Design review of a nanobody against JetD

The starting design is a nanobody that sits across a mostly helical surface of its target, a Wadjet protein JetD C-terminal domain-containing protein from Clostridium perfringens. All structures and binding changes here are computed predictions, not laboratory measurements.

Target sequence: MYLGDIDYEGIVIYESFYKYFSNKYNVKPFVNGYIKMIDKVEVLDFELPLTKDGQNRNIQDIFFANFNLAYKSRIHNILEDNLYIPQEILNIKDL

Starting design: QVQLVESGGGLVQAGGSLRLSCAASGFTISDYIAHWYRQAPGKEREWVAAIGSGSGYTHYADSVKGRFTISRDNAKNTVYLQMNSLKPEDTAVYYCNVRRRGRYGRYEEYWGQGTQVTVSA

Co-folded model of the target and the binder:
Amino acid sequence: MYLGDIDYEGIVIYESFYKYFSNKYNVKPFVNGYIKMIDKVEVLDFELPLTKDGQNRNIQDIFFANFNLAYKSRIHNILEDNLYIPQEILNIKDL
Amino acid sequence: QVQLVESGGGLVQAGGSLRLSCAASGFTISDYIAHWYRQAPGKEREWVAAIGSGSGYTHYADSVKGRFTISRDNAKNTVYLQMNSLKPEDTAVYYCNVRRRGRYGRYEEYWGQGTQVTVSA
Repeated sequence: MYLGDIDYEGIVIYESFYKYFSNKYNVKPFVNGYIKMIDKVEVLDFELPLTKDGQNRNIQDIFFANFNLAYKSRIHNILEDNLYIPQEILNIKDL
Repeated sequence: QVQLVESGGGLVQAGGSLRLSCAASGFTISDYIAHWYRQAPGKEREWVAAIGSGSGYTHYADSVKGRFTISRDNAKNTVYLQMNSLKPEDTAVYYCNVRRRGRYGRYEEYWGQGTQVTVSA
């Protein structure tokens, strides 16, 4: 399972990995980890950092197809605000 | 019409337990994170506990950690606060709040009207 930052480049990297390897391997994101990152940000009201410069923003629908409408919409809102969620927000106790 | 309604408050002896409920009508609570706040007379409102919308993530104020448990039942459109080992200093009006993040750091949120909890020595 794949887990990383919720930012444009992290999503593009996952989708490139999926496109290259999905014929041979079961490639999936760690959905429970991602939804916990999102919930934690909102519960603790973290101030999210700006999206880093120079990111590849060529997102397809491969990553987002793994989420329900509510979480999909929340991720889109964060990205469209030019913000991201660092994976470091999640620690082992949260899992 | 959109509404949050708290219930389950009352008078209880120290060491006792109460279970508060927060029922939503007119909207689906499952998309929202939920909070409990409390306000004692003459004091500022203080945050008590929070639960994420779908992950089960919970967070508690230090003063209630280990004694209170927040939970939700999305099928019943309801959030709960189980309060155990109650102390006189837990006496307050308890408020339910739900919110979800929109664009530009803005939250859509709703508040209940509160339910009184009184803990006698």

Residues are numbered sequentially along each chain, not by an antibody scheme. In the binder's CDR2, Ser53, Gly54 and Ser55 hydrogen-bond to target Asp39, while Ala50, Tyr57 and His59 cover target Lys36, Lys40, Val43 and Leu44. CDR1's Ile33 rests on target Glu42 and Val43. In CDR3, Arg101 lies against target Glu42, Arg103 forms salt bridges with target Glu80 and Asp81, the Tyr104 backbone bonds to that same aspartate, and Tyr107 bonds to target Asp45. Each trial swaps binder residues in the parent sequence, the best design up to that point.

Trial 1, p.Tyr57Met/p.Arg101Phe, is predicted to impair binding severely. It replaces the ring lying across target Lys36, Lys40 and Val43, along with the arginine beside target Glu42. The variant cannot be placed reliably on the target, so there are no new contacts to show which swap matters.

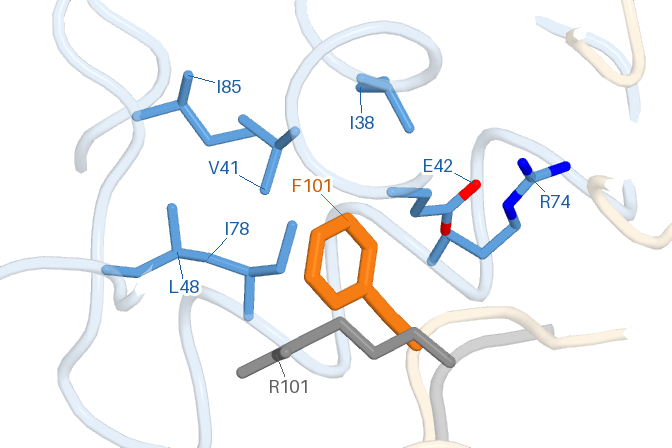
Binder p.Arg101Phe near target Glu42, Leu48 and Arg74, with the old side chain gray, the new one orange and target residues blue. Only one of the repeated predictions is pictured each time, with dashes for its possible hydrogen bonds; a bond that most other predictions lack is treated as absent in the text.

Trial 2, p.Gly52Ala/p.Ser53Arg/p.Gly54Ser, scores far below the parent sequence. Ala52 meets target Asp39, and Arg53 gains a salt bridge to target Glu42 but sits near the like charge of target Arg74. Binder positions 53 and 54 lose their hydrogen bonds to target Asp39 and Tyr71, suggesting that this turn cannot absorb so much added bulk.

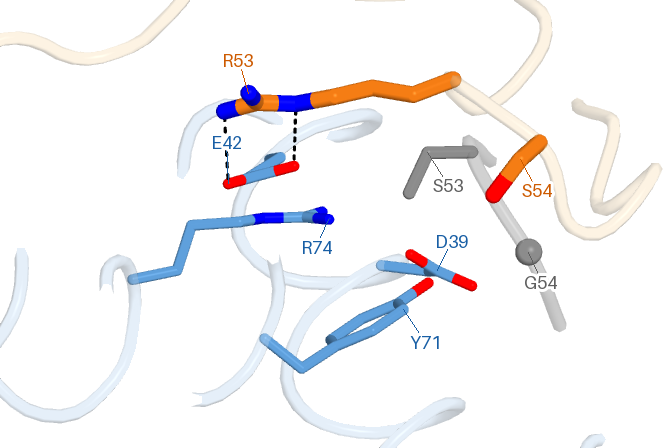
Binder p.Ser53Arg/p.Gly54Ser with target Asp39, Glu42, Tyr71 and Arg74.

In trial 3, p.Ile33Val/p.Ala34Gly is predicted to be tolerated, ranking about level, and is not kept. The shorter valine still reaches target Glu42 and Val43, and binder position 34 makes no lasting contact either way. Ser53 loses its bonds to target Asp39 at little apparent cost.

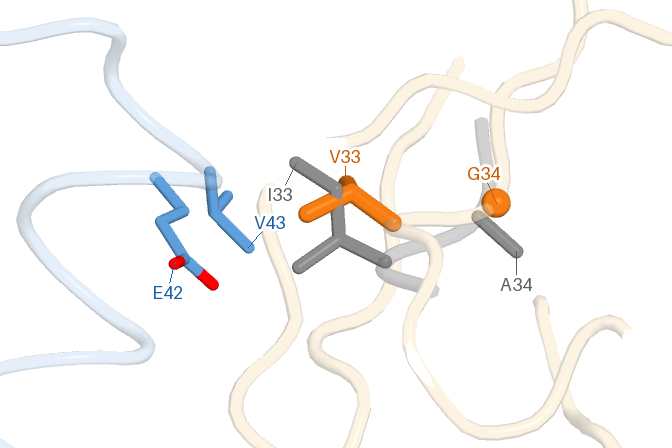
Binder p.Ile33Val/p.Ala34Gly with target Glu42 and Val43.

Trial 4, p.Asp31Pro/p.Gly102Leu, is predicted to improve binding and becomes the parent sequence. Pro31 only grazes target Ala70 and Arg74, as the aspartate does, and Leu102 just brushes target Asp81. Neighboring Arg103, however, gains a hydrogen bond to the backbone of target Glu80. Both swaps restrict backbone freedom, so steadier loops are a possible explanation, though neither can be credited alone.

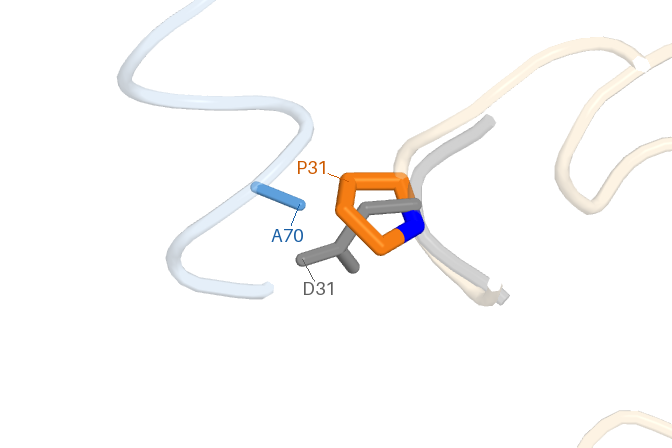
Binder p.Asp31Pro beside target Ala70.

Trial 5, p.Pro31Arg/p.Arg103Pro, ranks much lower. Arg31 stays at the fringe, while Pro103 keeps contact with target Asn77 but gives up the salt bridges to target Glu80 and Asp81. Losing that charge pairing is a likely cost, and a new bridge from Arg101 to target Asp81 does not rescue the variant.

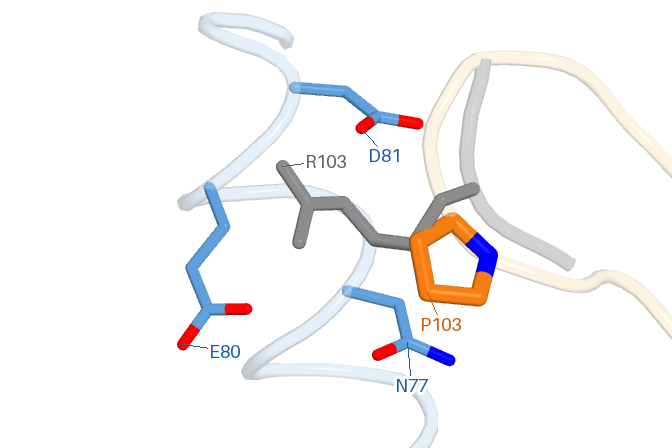
Binder p.Arg103Pro with target Asn77, Glu80 and Asp81.

In trial 6, p.Pro31Arg/p.Ser55Arg is predicted to be highly damaging. Arg31 again hardly reaches the target. Ser55 bonds to target Asp39 through both hydroxyl and backbone, whereas Arg55 merely leans on target Ile35, and Ser53 also lets go of the aspartate. A long side chain seems a poor fit for this close approach, even with a complementary charge.

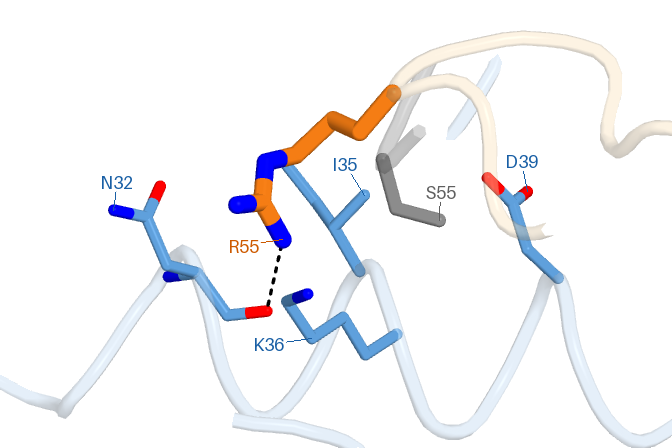
Binder p.Ser55Arg with target Ile35, Lys36 and Asp39.

Trial 7, p.Ile29Leu/p.Ser55Thr, is predicted to bind far worse. Binder position 29 stays off the interface and Thr55 retains the bonds to target Asp39, but Ser53 loses its own and Tyr57 leaves target Lys36. The extra methyl may shift the loop, or Leu29 may alter the fold; the contacts do not fully explain so large a drop.

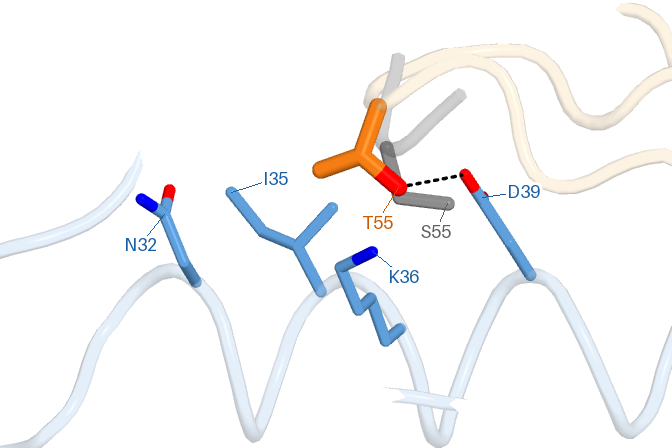
Binder p.Ser55Thr with target Ile35, Lys36 and Asp39.

Trial 8, p.Gly52Asn/p.Tyr104Arg, scores far below the parent sequence. Before the swaps, Gly52 skims target Asp39 and Val43, and the Tyr104 backbone bonds to target Asp81. Afterward no dependable binding arrangement emerges, so crowding by the new asparagine is only a guess.

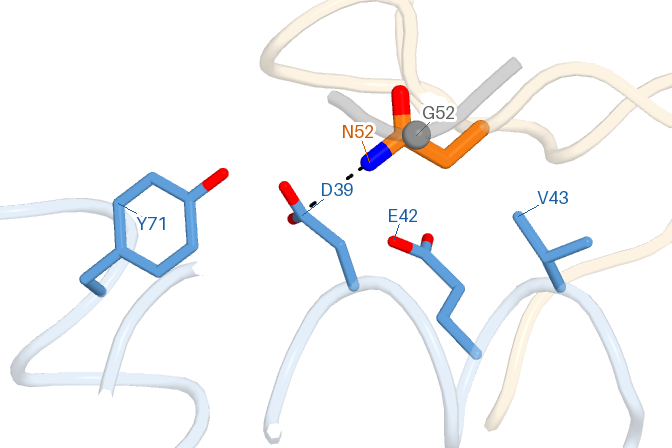
Binder p.Gly52Asn with target Asp39, Glu42, Val43 and Tyr71.

Trial 9, p.Ser53Ala/p.Gly56Thr/p.Arg101Phe, is predicted to be advantageous, and all three swaps are carried forward. Ala53 gives up the hydroxyl bonds to target Asp39, Tyr71 and Arg74. Where Gly56 makes scant contact, Thr56 bonds to target Asp39 through side chain and backbone and rests on target Ile35 and Lys36, taking over much of Ser55's role. Phe101 lies against target Asp45 as well as Glu42. Threonine's hydroxyl and methyl plausibly suit a carboxylate flanked by nonpolar surface, although its share of the gain is not isolated. Phe101 is evidently acceptable here, which casts suspicion on Met57 in trial 1.

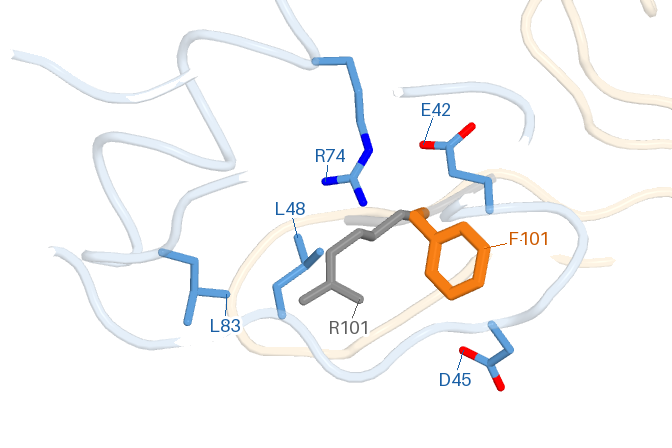
Binder p.Arg101Phe with target Glu42, Asp45, Leu48 and Arg74.

In trial 10, p.Pro31Glu/p.Gly52Ala/p.Gly54Tyr ranks far lower than the new parent sequence. Glu31 finds no stable partner. Ala52 touches target Asp39 and Tyr54 reaches target Ala70, but the binder backbone from 53 to 55 stops bonding to target Asp39. As in trial 2, replacing both glycines appears to spoil the shape of the turn.

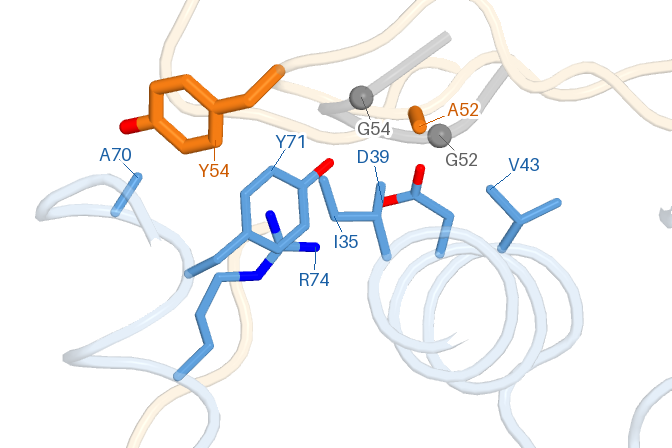
Binder p.Gly52Ala/p.Gly54Tyr with target Asp39, Val43, Ala70 and Tyr71.

Trial 11, p.Gly52His/p.Phe101Asp/p.Tyr104Pro, is predicted to impair binding greatly. Its placement is too uncertain to read, but the old contacts suggest hazards. His52 adds bulk near target Asp39 and Val43, Asp101 would face the acidic target Glu42 and Asp45, and Pro104 has no backbone amide hydrogen to offer target Asp81.

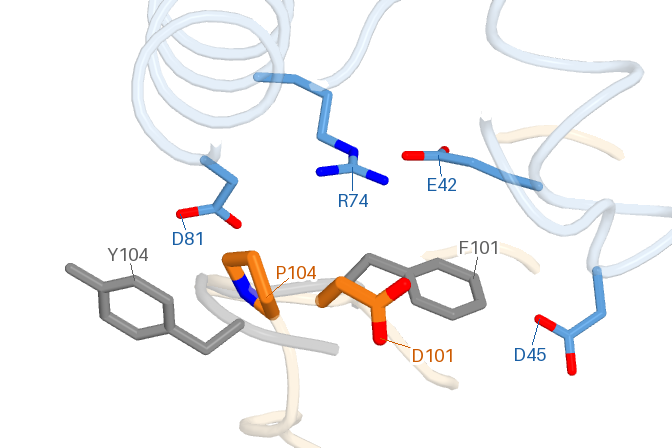
Binder p.Phe101Asp/p.Tyr104Pro, laid onto the earlier design's pose, with target Glu42, Asp45 and Asp81.

Trial 12, p.Pro31Met/p.Ile51Met/p.Tyr57Leu, is predicted to bind much worse. Met31 gains contact with target Ala70, and Met51 stays clear of the target. Tyr57 spans target Asp39, Lys40, Val43 and Leu44, whereas Leu57 only brushes target Lys36, and Thr56 slips off target Ile35 and Lys36. The broad ring may be what seats this loop along the helix.

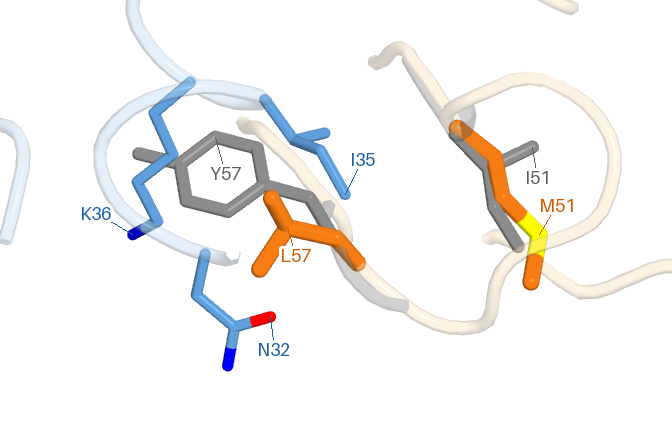
Binder p.Ile51Met/p.Tyr57Leu, with the old binder laid onto the new pose, near target Asn32, Ile35 and Lys36.

In trial 13, p.Ile51Trp/p.Arg103Lys is predicted to be very damaging. Lys103 keeps the positive charge and the contact with target Asn77, yet loses the salt bridges to target Glu80 and Asp81, perhaps because spanning them takes arginine's wider guanidinium group. Trp51 remains marginal to the interface but may disturb CDR2, where Ala53 and Thr56 both lose contacts.

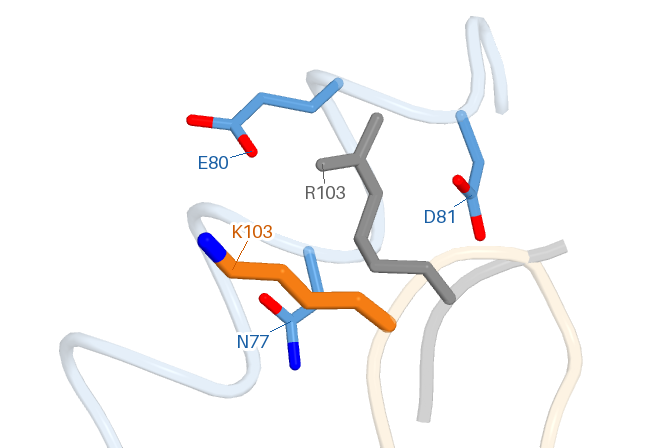
Binder p.Arg103Lys with target Asn77, Glu80 and Asp81.

Trial 14, p.Pro31Asn/p.Phe101Leu, ranks about level with the parent sequence, which is retained. Asn31 gains a backbone bond to target Arg74, while Leu101 loses most of the ring's contact with target Glu42 and Asp45, and Ala53 drops its backbone bond to target Asp39. The gain and losses may cancel.

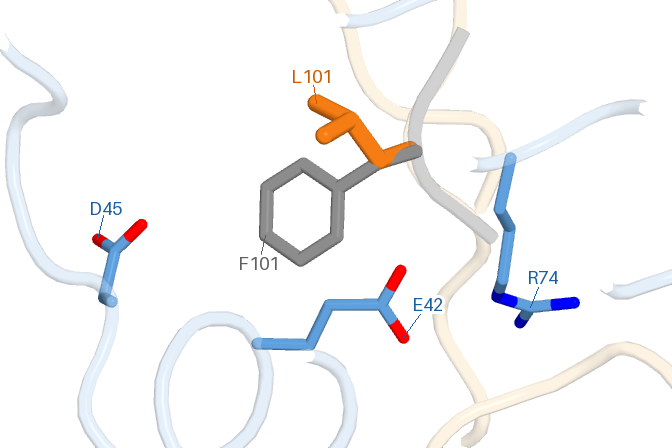
Binder p.Phe101Leu with target Glu42, Asp45 and Arg74.

Trial 15, p.Pro31Asp/p.Ile33Val, scores above the parent sequence and replaces it. The restored Asp31 now bonds through its backbone to target Arg74, whose charge may also favor a nearby acid. Val33 touches target Val43 as well as Glu42, though Ala53 loses its bond to target Asp39. Since these same positions feature in trials 3 and 4 with different results, their effects may depend on context. The result also hints that Leu102, rather than Pro31, helps in trial 4.

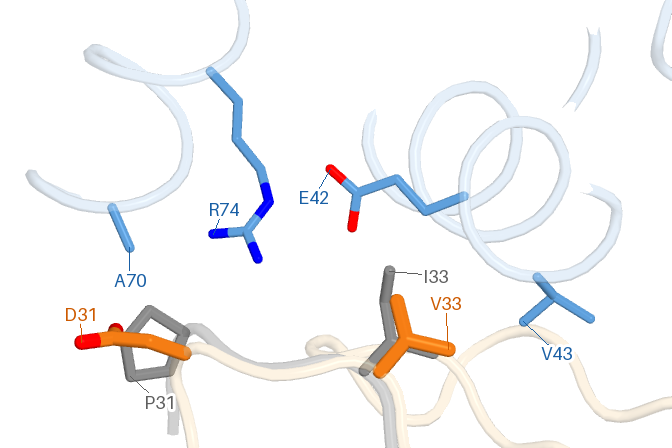
Binder p.Pro31Asp/p.Ile33Val with target Glu42, Val43, Ala70 and Arg74.

Trial 16, p.Asp31Gly/p.His35Trp/p.Tyr57Asn, is predicted to impair binding sharply. No reliable complex is obtained. Asparagine probably cannot cover the target helix from Asp39 to Leu44 as Tyr57 does, but a bulky Trp35 near target Val43 or a more flexible CDR1 could also contribute.

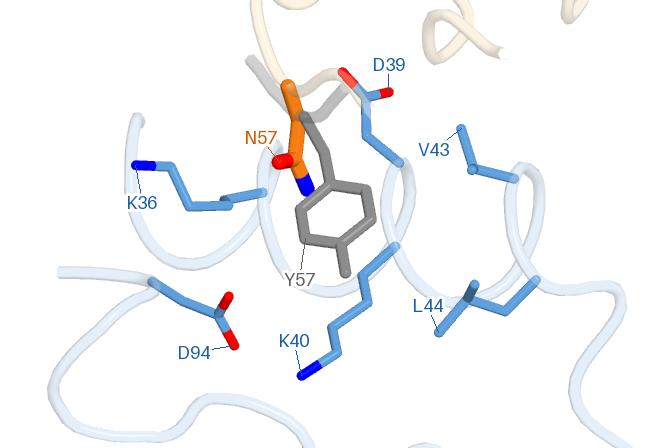
Binder p.Tyr57Asn, laid onto the earlier design's pose, with target Asp39, Lys40, Val43 and Leu44.

In trial 17, p.Ala53Ser/p.Thr56Gly/p.Phe101Arg ranks far lower. This reverses trial 9: Ser53 regains bonds to target Tyr71 and Arg74, and Ser55 resumes its earlier contacts. However, Gly56 scarcely meets target Asp39, Arg101 makes only glancing contacts, and Tyr57 leaves target Leu44. The result supports Ala53, Thr56 and Phe101 as a set without separating them.

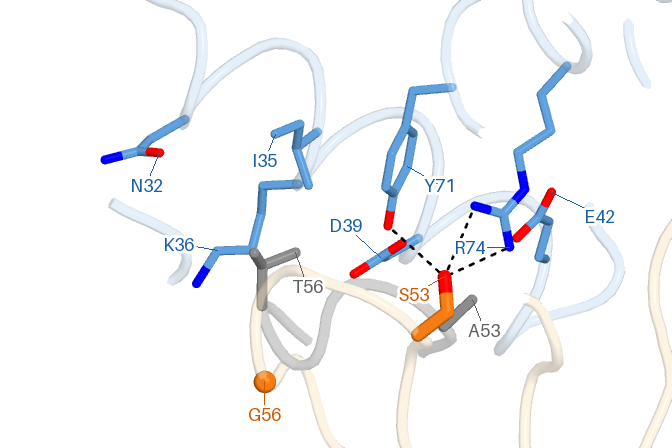
Binder p.Ala53Ser/p.Thr56Gly with target Ile35, Lys36, Asp39, Tyr71 and Arg74.

Trial 18, p.Gly54Met/p.Tyr57Ile, is predicted to bind far worse. Met54 lies against target Ile35 and Tyr71 but loses the backbone bond to the latter. Ile57 reaches target Lys36 and Asp94 while giving up target Leu44. Ala50 also leaves target Val43, and the Thr56 backbone releases target Asp39, so the added contacts seem to come at the expense of the loop's seating.

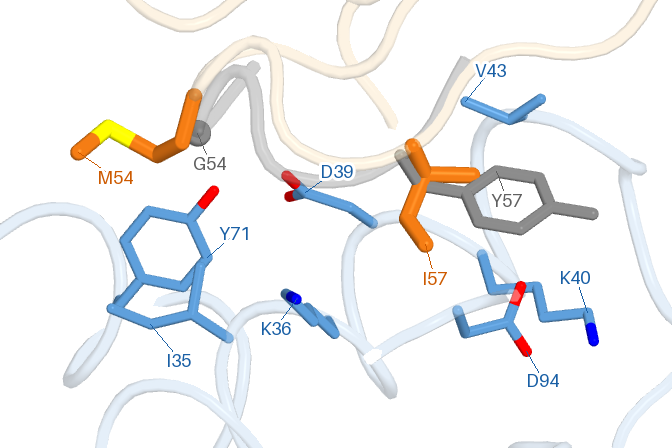
Binder p.Gly54Met/p.Tyr57Ile with target Ile35, Lys36, Asp39, Val43, Tyr71 and Asp94.

The best design is that of trial 15, which ranks far above the start and has a confidently predicted interface. Its net change is p.Ile33Val/p.Ser53Ala/p.Gly56Thr/p.Arg101Phe/p.Gly102Leu.

Final design: QVQLVESGGGLVQAGGSLRLSCAASGFTISDYVAHWYRQAPGKEREWVAAIGAGSTYTHYADSVKGRFTISRDNAKNTVYLQMNSLKPEDTAVYYCNVRRFLRYGRYEEYWGQGTQVTVSA

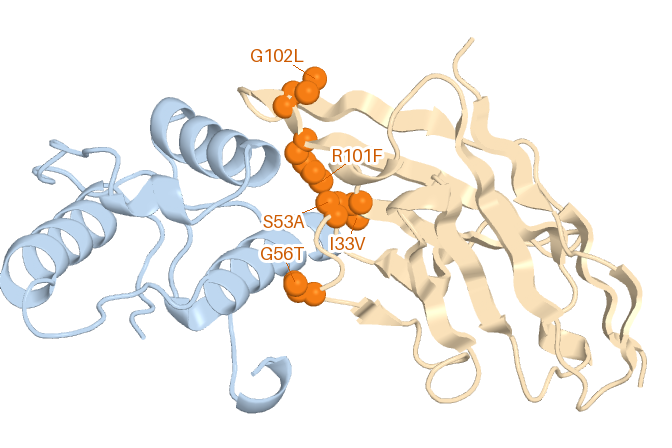
The whole final complex, with the target pale blue, the binder pale orange and side chains that differ from the start shown as orange spheres.

The predictions favor a compact CDR2 turn around target Asp39, with glycines at binder positions 52 and 54, small residues at 53 and 55, and threonine at 56 supplying both hydrogen bonds and nonpolar contact. Beside it, they favor the ring of Tyr57 along target Lys40, Val43 and Leu44, supported by binder Val33, Ala50 and His59. In CDR3, they favor Phe101 against target Glu42 and Asp45 (leucine is tolerated in one combination), Leu102, arginine at 103 bridging target Glu80 and Asp81, and a Tyr104 backbone free to bond to that aspartate. Binder position 31 is more permissive, with aspartate near target Arg74 in the best design.

They disfavor enlarging binder positions 52, 54 or 55, putting arginine at 53, trading Tyr57 for a nonaromatic residue, and replacing Tyr104 or Arg103, the latter even with lysine. Every trial combines swaps, so these preferences are inferences, firmest where different replacements at one position fare alike.